The target is a GrpB-like predicted nucleotidyltransferase of the UPF0157 family, from Alphaproteobacteria. Its site draws on helices, strands and loops, mixing lysines and arginines with hydrophobic and acidic side chains.

Target sequence: MRPIMLVDYDPQWPALFEQRSEAIGPLLGHPAEFHHIGSTAVPGLCAKPKLDIDGVLASNNARLDATEYLKEADYRLHGNLHGADRWTFTKDEKPYGTRLYLCLPDNEAHEQRLLFRDYLRAHPEFAAGYAILKRRLAKEAKGNWDHYAGGKSDFVADILCRAKADRRQINEVIQY

Starting minibinder, 63 residues: DDDDDGDDDDDDEERKALKRNFEKRKKKLIRDASSSDSGSESASEFIEKLYIEYMIAVLLEVV

The predicted pose of the binder on its target:
């Protein structure tokens, strides 16, 4: 079994996100909003060596067009995984691969990816704890993805819960 | 719609593991809901818990 590979945070990841978004945008045939998501979007957090990018398109017709253009540009389509209304594309690139997720406005999976990212950006102590957890799980797993993926579930759930509670508190203050 | 015909793609193996993890957590949620000791849980509370587990599984793909 191949080891689960994690790399230290690379300070060039934000610039690489911008570079790749600028390259992807013209391919789509329609305007898109790009968001840097996942572990590579959180300073100091170790990650798999792949850049995660959300691309938000205004309509399903725009998404369908973009899908065909991305396939012509050597992106591998994986589909609407889990039925979450975000379409997964991958491309092998150097120095890090690209994982691109196309979705429409108000897609809940997109909102949760932003919420998770923003919470860890604001709480470096939790980001550091997640890095420690991921490295321990990768080492223990010895290539067993069930151990690695399953072991992260409770942490990810806790962060989402905390982030939602914080957003609710902010909304209550603003309201009155 | 994804077949298991990928040979060395770590992303494909991770996705399969995440599906197995979600199914395990869903089965536990169903077992807990059918317990007579937890019989005060409404259908809407169960559906919300299931949706939360589903959204966690989707997020785990990228984090």
């Amino acid at each position: 079994m191949r080891p689960i590979m994690l790399v230290d945070y690379d300070p060039q990841w934000p610039a690489l996100f911008e570079q790749r978004s600028e390259a992807i945008g013209p391919l789509l045939g329609h305007p898109a909003e790009f968001h840097h998501i996942g572990s590579t979007a959180v300073p100091g957090l170790c990650a798999k060596p792949k850049l995660d990018i959300d691309g938000v398109l205004a309509s399903n017709n725009a998404r369908l067009d973009a899908t065909e253009y991305l396939k012509e540009a050597d992106y591998r389509l994986h589909g609407n995984l889990h039925g979450a209304d975000r379409w997964t594309f991958t491309k092998d690139e150097k120095p890090y691969g690209t994982r691109l997720y196309l979705c429409l406005p108000d897609n809940e999976a997109h909102e949760q990816r932003l919420l998770f990212r923003d919470y860890l950006r604001a709480h470096p102590e939790f980001a550091a704890g997640y890095a420690i957890l991921k490295r321990r799980l990768a080492k223990e797993a010895k290539g067993n993805w069930d151990h690695y993926a399953g072991g992260k579930s409770d942490f990810v759930a806790d962060i989402l819960c905390r982030a939602k509670a914080d957003r609710r508190q902010i909304n209550e203050v603003i309201q009155y | 719609d994804d077949d298991d015909d990928g040979d060395d793609d770590d992303d494909d193996e991770e996705r399969k593991a995440l599906k197995r993890n979600f199914e395990k957590r869903k089965k536990k949620l169903i077992r807990d809901a059918s317990s007579s000791d937890s019989g005060s849980e409404s259908a809407s509370e169960f559906i919300e818990k299931l949706y939360i587990e589903y959204m966690i599984a989707v997020l785990l793909e990228v984090v």

The binder's first helix lays acidic residues against target R2, K48, K50 and R99 and runs past target W145. Its second helix brings a largely hydrophobic end to target R113, F116 and V156. All structures and changes in binding here are computed, not measured.

The first design makes the edit R15->Q in the first helix, where the arginine rests against target H78 and L81. The model says the interface stays intact. Glutamine keeps only target L81, which suggests the histidine contact is dispensable. The starting sequence remains the running best.

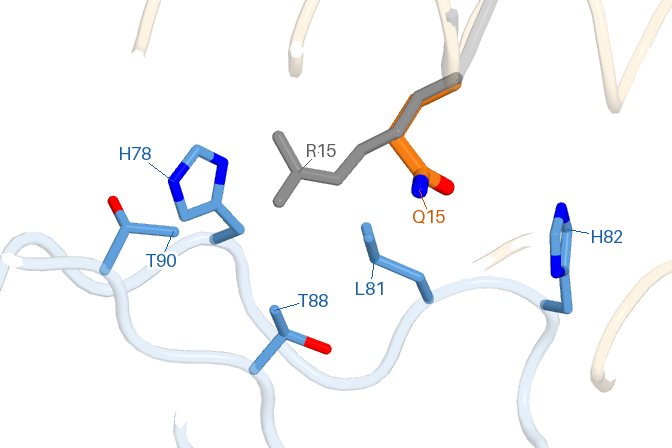
R15->Q beside target H78 and L81, with the old side chain gray, the new one orange and target residues blue. Throughout, dashed lines are the polar contacts of just the one model drawn; some don't hold up in repeat predictions, and the text doesn't count them.

D10->E lengthens a first-helix aspartate that pairs with target R2 and touches W145. This variant is predicted to bind about equally well. Glutamate keeps target W145 and pairs with K50 instead, apparently an even trade of salt bridges, and the edit is not kept.

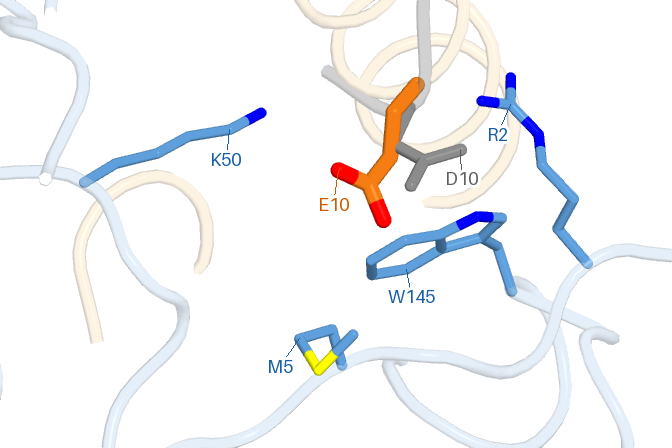
D10->E with target R2, K50 and W145.

L60->I changes a second-helix leucine lying against target K152, S153 and V156. When it enters the running best, predicted binding declines. Isoleucine touches the same residues, so the contacts don't explain the loss; perhaps this spot prefers leucine's particular shape.

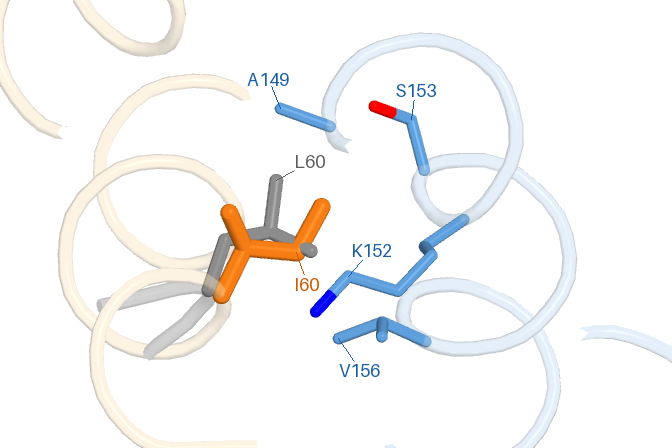
L60->I against target K152, S153 and V156.

Next is D1->E/D8->S/E61->D/V62->D. Binder D1 and D8 have no steady partners, E61 pairs with target R86, and V62 sits against target D52, Y101 and R113. Introducing these edits is expected to lower binding. Binder D61 hydrogen-bonds to target H82 but loses its salt bridge. Binder D62 pairs with target R86 and R113, yet lies close to target D52 and D54. That repulsion may contribute, though no edit is isolated.

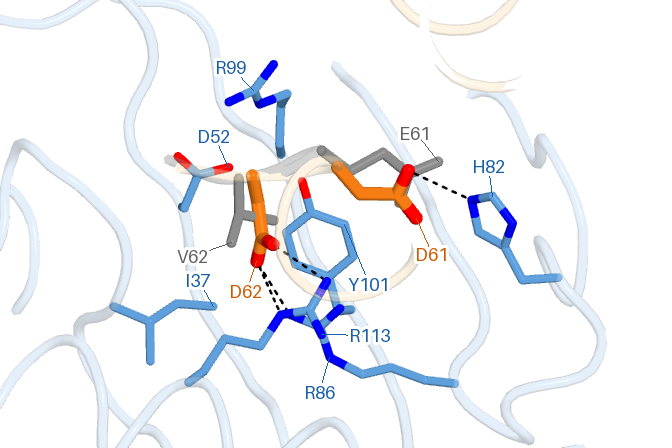
V62->D and E61->D among target D52, H82, R86 and R113.

E14->A/N21->T/M55->Y/E61->D spans both helices. The old residues contact, respectively, target K48 and W145, S153, the E108 region, and R86 and R99. The variant is predicted to bind less tightly than the running best. Alanine gives up the salt bridge to target K48, threonine only grazes S153, and aspartate loses the backbone hydrogen bond to R99, while tyrosine keeps methionine's neighbors. The lost polar contacts plausibly add up.

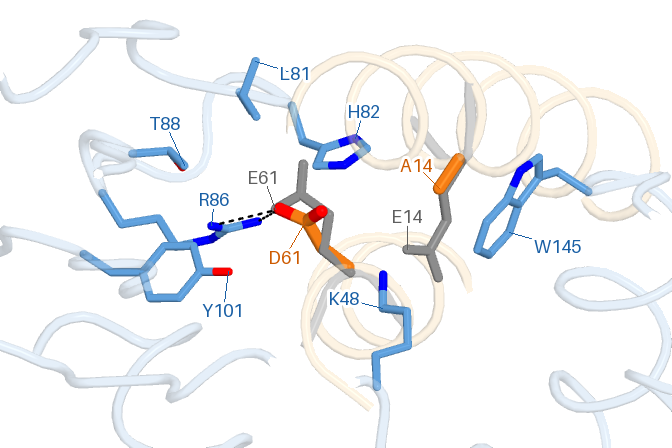
E61->D and E14->A with target K48, R86 and W145.

In E13->M/Y51->K/L60->W/E61->M, the outgoing residues meet target W145, E108, the V156 patch, and R86 and R99, in that order. The model says the interface weakens. Binder K51 and W60 find no steady partners, and M61 lies against target R99 and Y101 without the salt bridge to R86. Tryptophan may be too bulky for leucine's place, but any of these losses could matter.

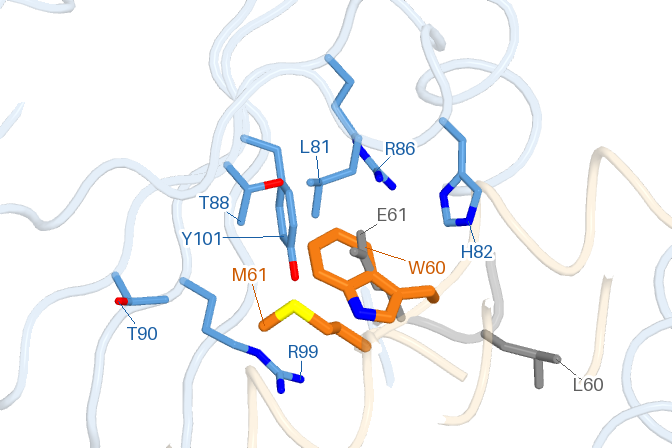
E61->M and L60->W with target R86, R99 and Y101.

A57->L enlarges a second-helix alanine that has no steady target contact. The variant is predicted to bind better. Leucine reaches target H82, and binder E61 gains a hydrogen bond to the same histidine, while binder V58 shifts from target H82 and A84 to A109. The longer side chain seems to turn an idle position into useful packing. This design becomes the running best.

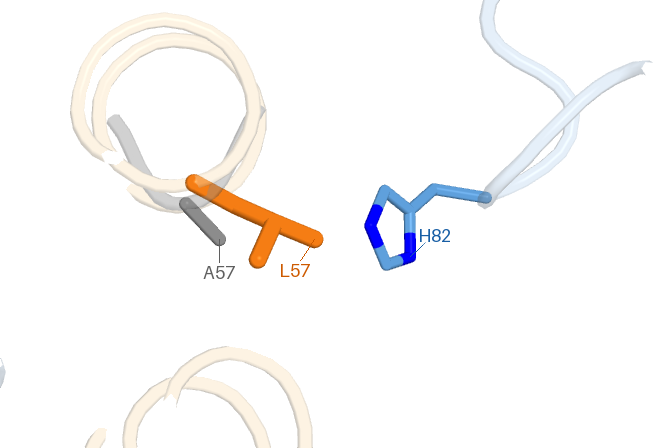
A57->L beside target H82.

On that background comes A17->Y/L59->F/L60->D/V62->R. Binder A17 touches target W145 and D146; binder L59 lies against target R113, F116, V156 and L160; binder L60 and V62 cover the patches around target V156 and Y101. With these edits, predicted binding falls sharply. The model cannot place the binder reliably, so there are no new contacts to read. Added bulk and charge at closely packed positions are a likely cause.

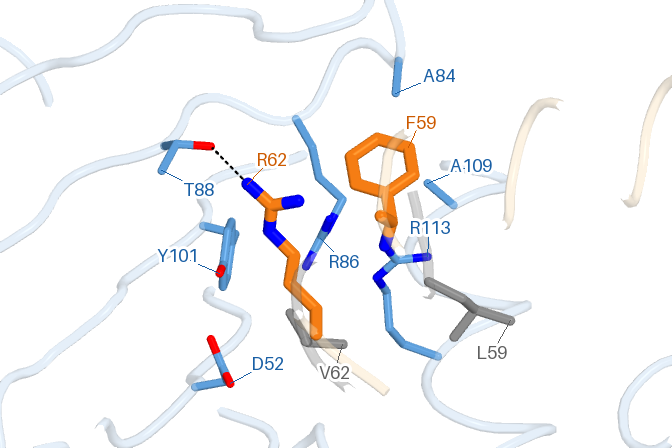
V62->R and L59->F with target D52, R86, Y101 and R113.

D11->E/V58->A/L59->F/V63->K alters binder L59 again, along with D11, which pairs with target K48, K50 and R99. Binder V58 touches target A109, and the terminal V63 nestles against target G38, F116 and Y130. Introducing the set is expected to lower binding greatly. No dependable arrangement of the complex emerges. Disturbing the hydrophobic end may be responsible, although the edits cannot be separated.

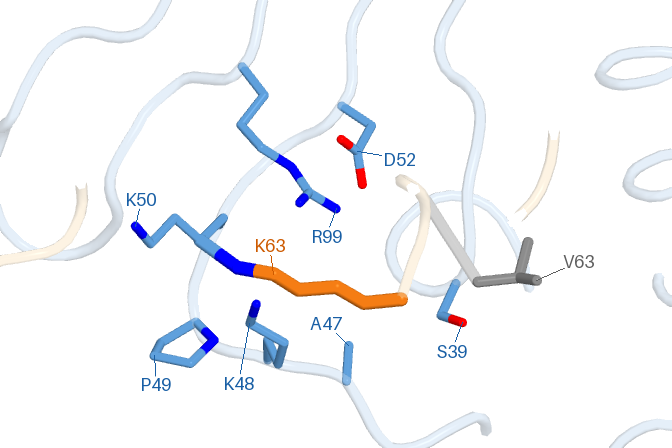
V63->K with target S39, K48, K50 and D52.

L60->F puts a ring in place of the leucine on target K152, S153 and V156. This variant is modelled to bind less tightly than the running best. Phenylalanine keeps those neighbors and adds target A149, but binder Y54 loses contact with target G83 and A84, and binder I56 with target S153. The ring may nudge the helix out of place, again suggesting that shape matters here.

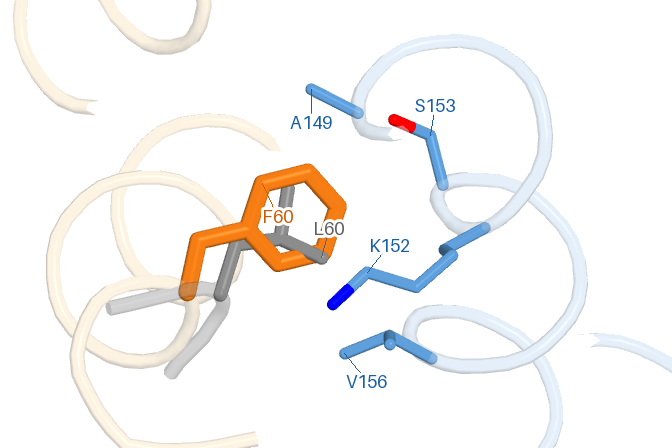
L60->F against target A149, K152, S153 and V156.

A17->P/R20->L/L59->E/L60->S replaces the alanine on target W145, the arginine paired with target D146, and both leucines on target V156. The model says the interface weakens severely, and it offers no trustworthy placement. Proline could distort the first helix, and polar replacements would strip hydrophobic surface from the second.

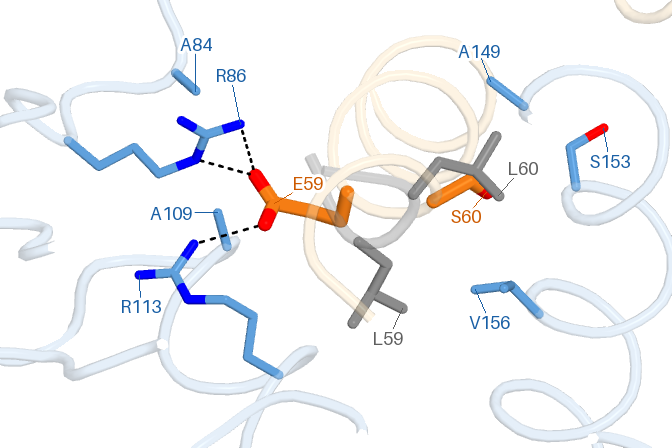
L59->E and L60->S with target R113, S153 and V156.

In D4->L/G6->E/Y51->R/E61->D, binder D4 starts without a partner, the G6 backbone bonds to target R2, and Y51 touches target E108 and Q112. Binder E61 links target H82, R86, R99 and R113. The variant is expected to bind worse. Binder R51 pairs with target E108, but D61 retains only target R86, and binder V62 loses target G38 and S39. The shorter acid may be unable to span glutamate's network.

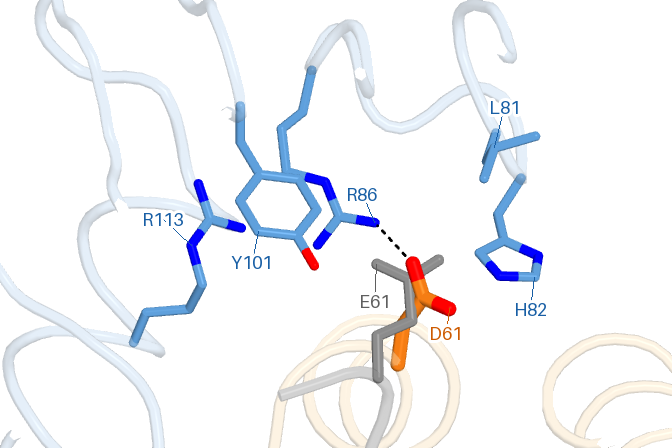
E61->D among target H82, R86 and R113.

V58->L enlarges a second-helix valine that touches target A109 and bonds through its backbone to target R113. When it enters the running best, predicted binding holds steady. Leucine keeps both contacts and adds target H82 and A84, packing that seems to contribute little. Valine stays.

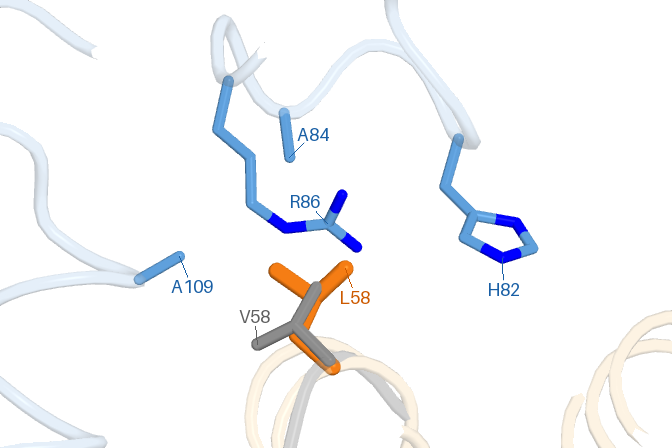
V58->L with target H82, A84 and A109.

A17->G removes the first-helix methyl group resting on target W145 and D146. Introducing it is expected to lower binding greatly. Glycine loses the tryptophan and only brushes the aspartate. The methyl probably supplies a snug fit, and glycine's flexibility may also loosen the helix.

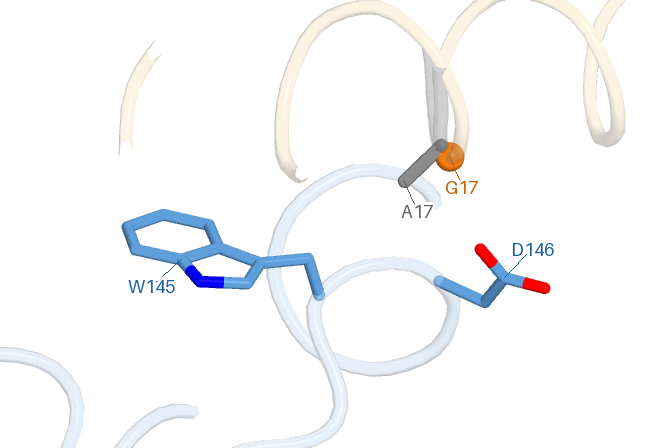
A17->G beside target W145 and D146.

E14->D/Y51->R/I52->L/M55->Q alters a glutamate contacting target K48, R99 and W145, an isoleucine with no steady partner, and the tyrosine and methionine beside target E108 and Q112. The variant is predicted to bind more tightly than the running best. Binder R51 pairs with target E108, Q55 hydrogen-bonds to target E108 and K164, and L52 reaches target C161. Binder D14 keeps target K48 and W145. Polar partners plausibly suit this charged patch, though no single edit can take the credit. All four are carried forward.

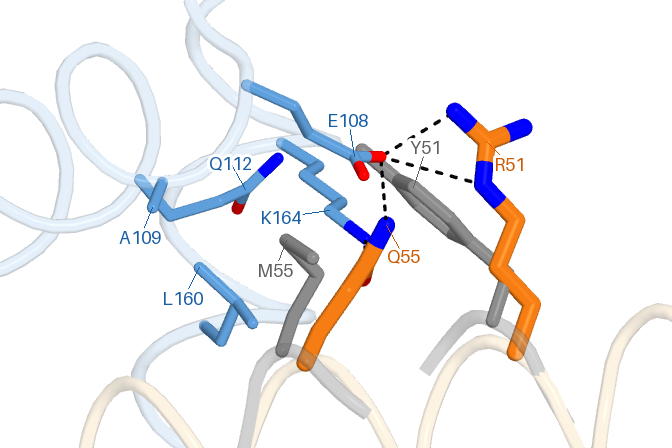
M55->Q and Y51->R with target E108, Q112 and K164.

S36->E changes a binder loop serine with no steady target contact. The variant is expected to bind about equally well. Glutamate also finds no partner, presumably being too far from the target, and is not kept.

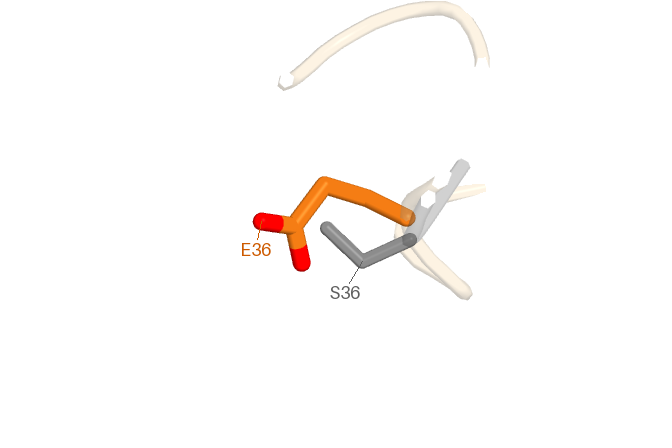
S36->E, with no target residue near enough to draw.

The best design overall carries E14->D/Y51->R/I52->L/M55->Q/A57->L. It is predicted to bind better than the start, with a confidently modelled interface.

Final sequence: DDDDDGDDDDDDEDRKALKRNFEKRKKKLIRDASSSDSGSESASEFIEKLRLEYQILVLLEVV

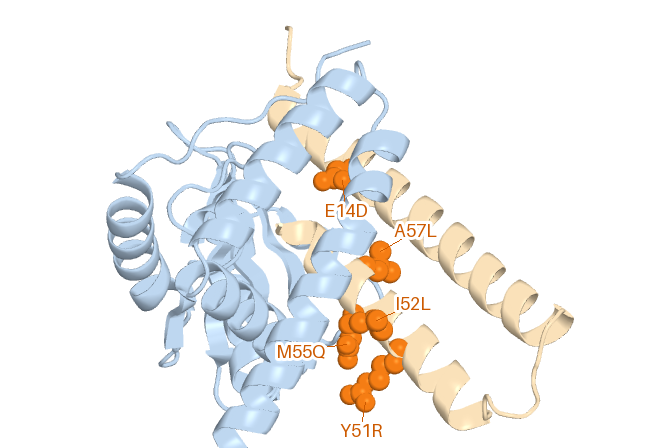
The final complex, with the target pale blue, the binder pale orange and side chains that differ from the start as orange spheres.

The predictions favor a first helix with acids at binder positions 10, 11 and 14 facing the target's basic residues, and alanine at 17 against target W145. In the second helix they favor leucine at 57 on target H82 and leucine at 60 on target K152, S153 and V156. Evidence from combined edits supports keeping binder L59, V62 and V63 aliphatic, retaining glutamate at 61 for target R86, and using R51, L52 and Q55 together against target E108, C161 and K164.

Binder positions 10, 15, 36 and 58 tolerate the single edits tried. The predictions argue against glycine at 17 and isoleucine or phenylalanine at 60 and, less directly, against shortening E61 or putting charge on the hydrophobic positions at the binder's C-terminal end.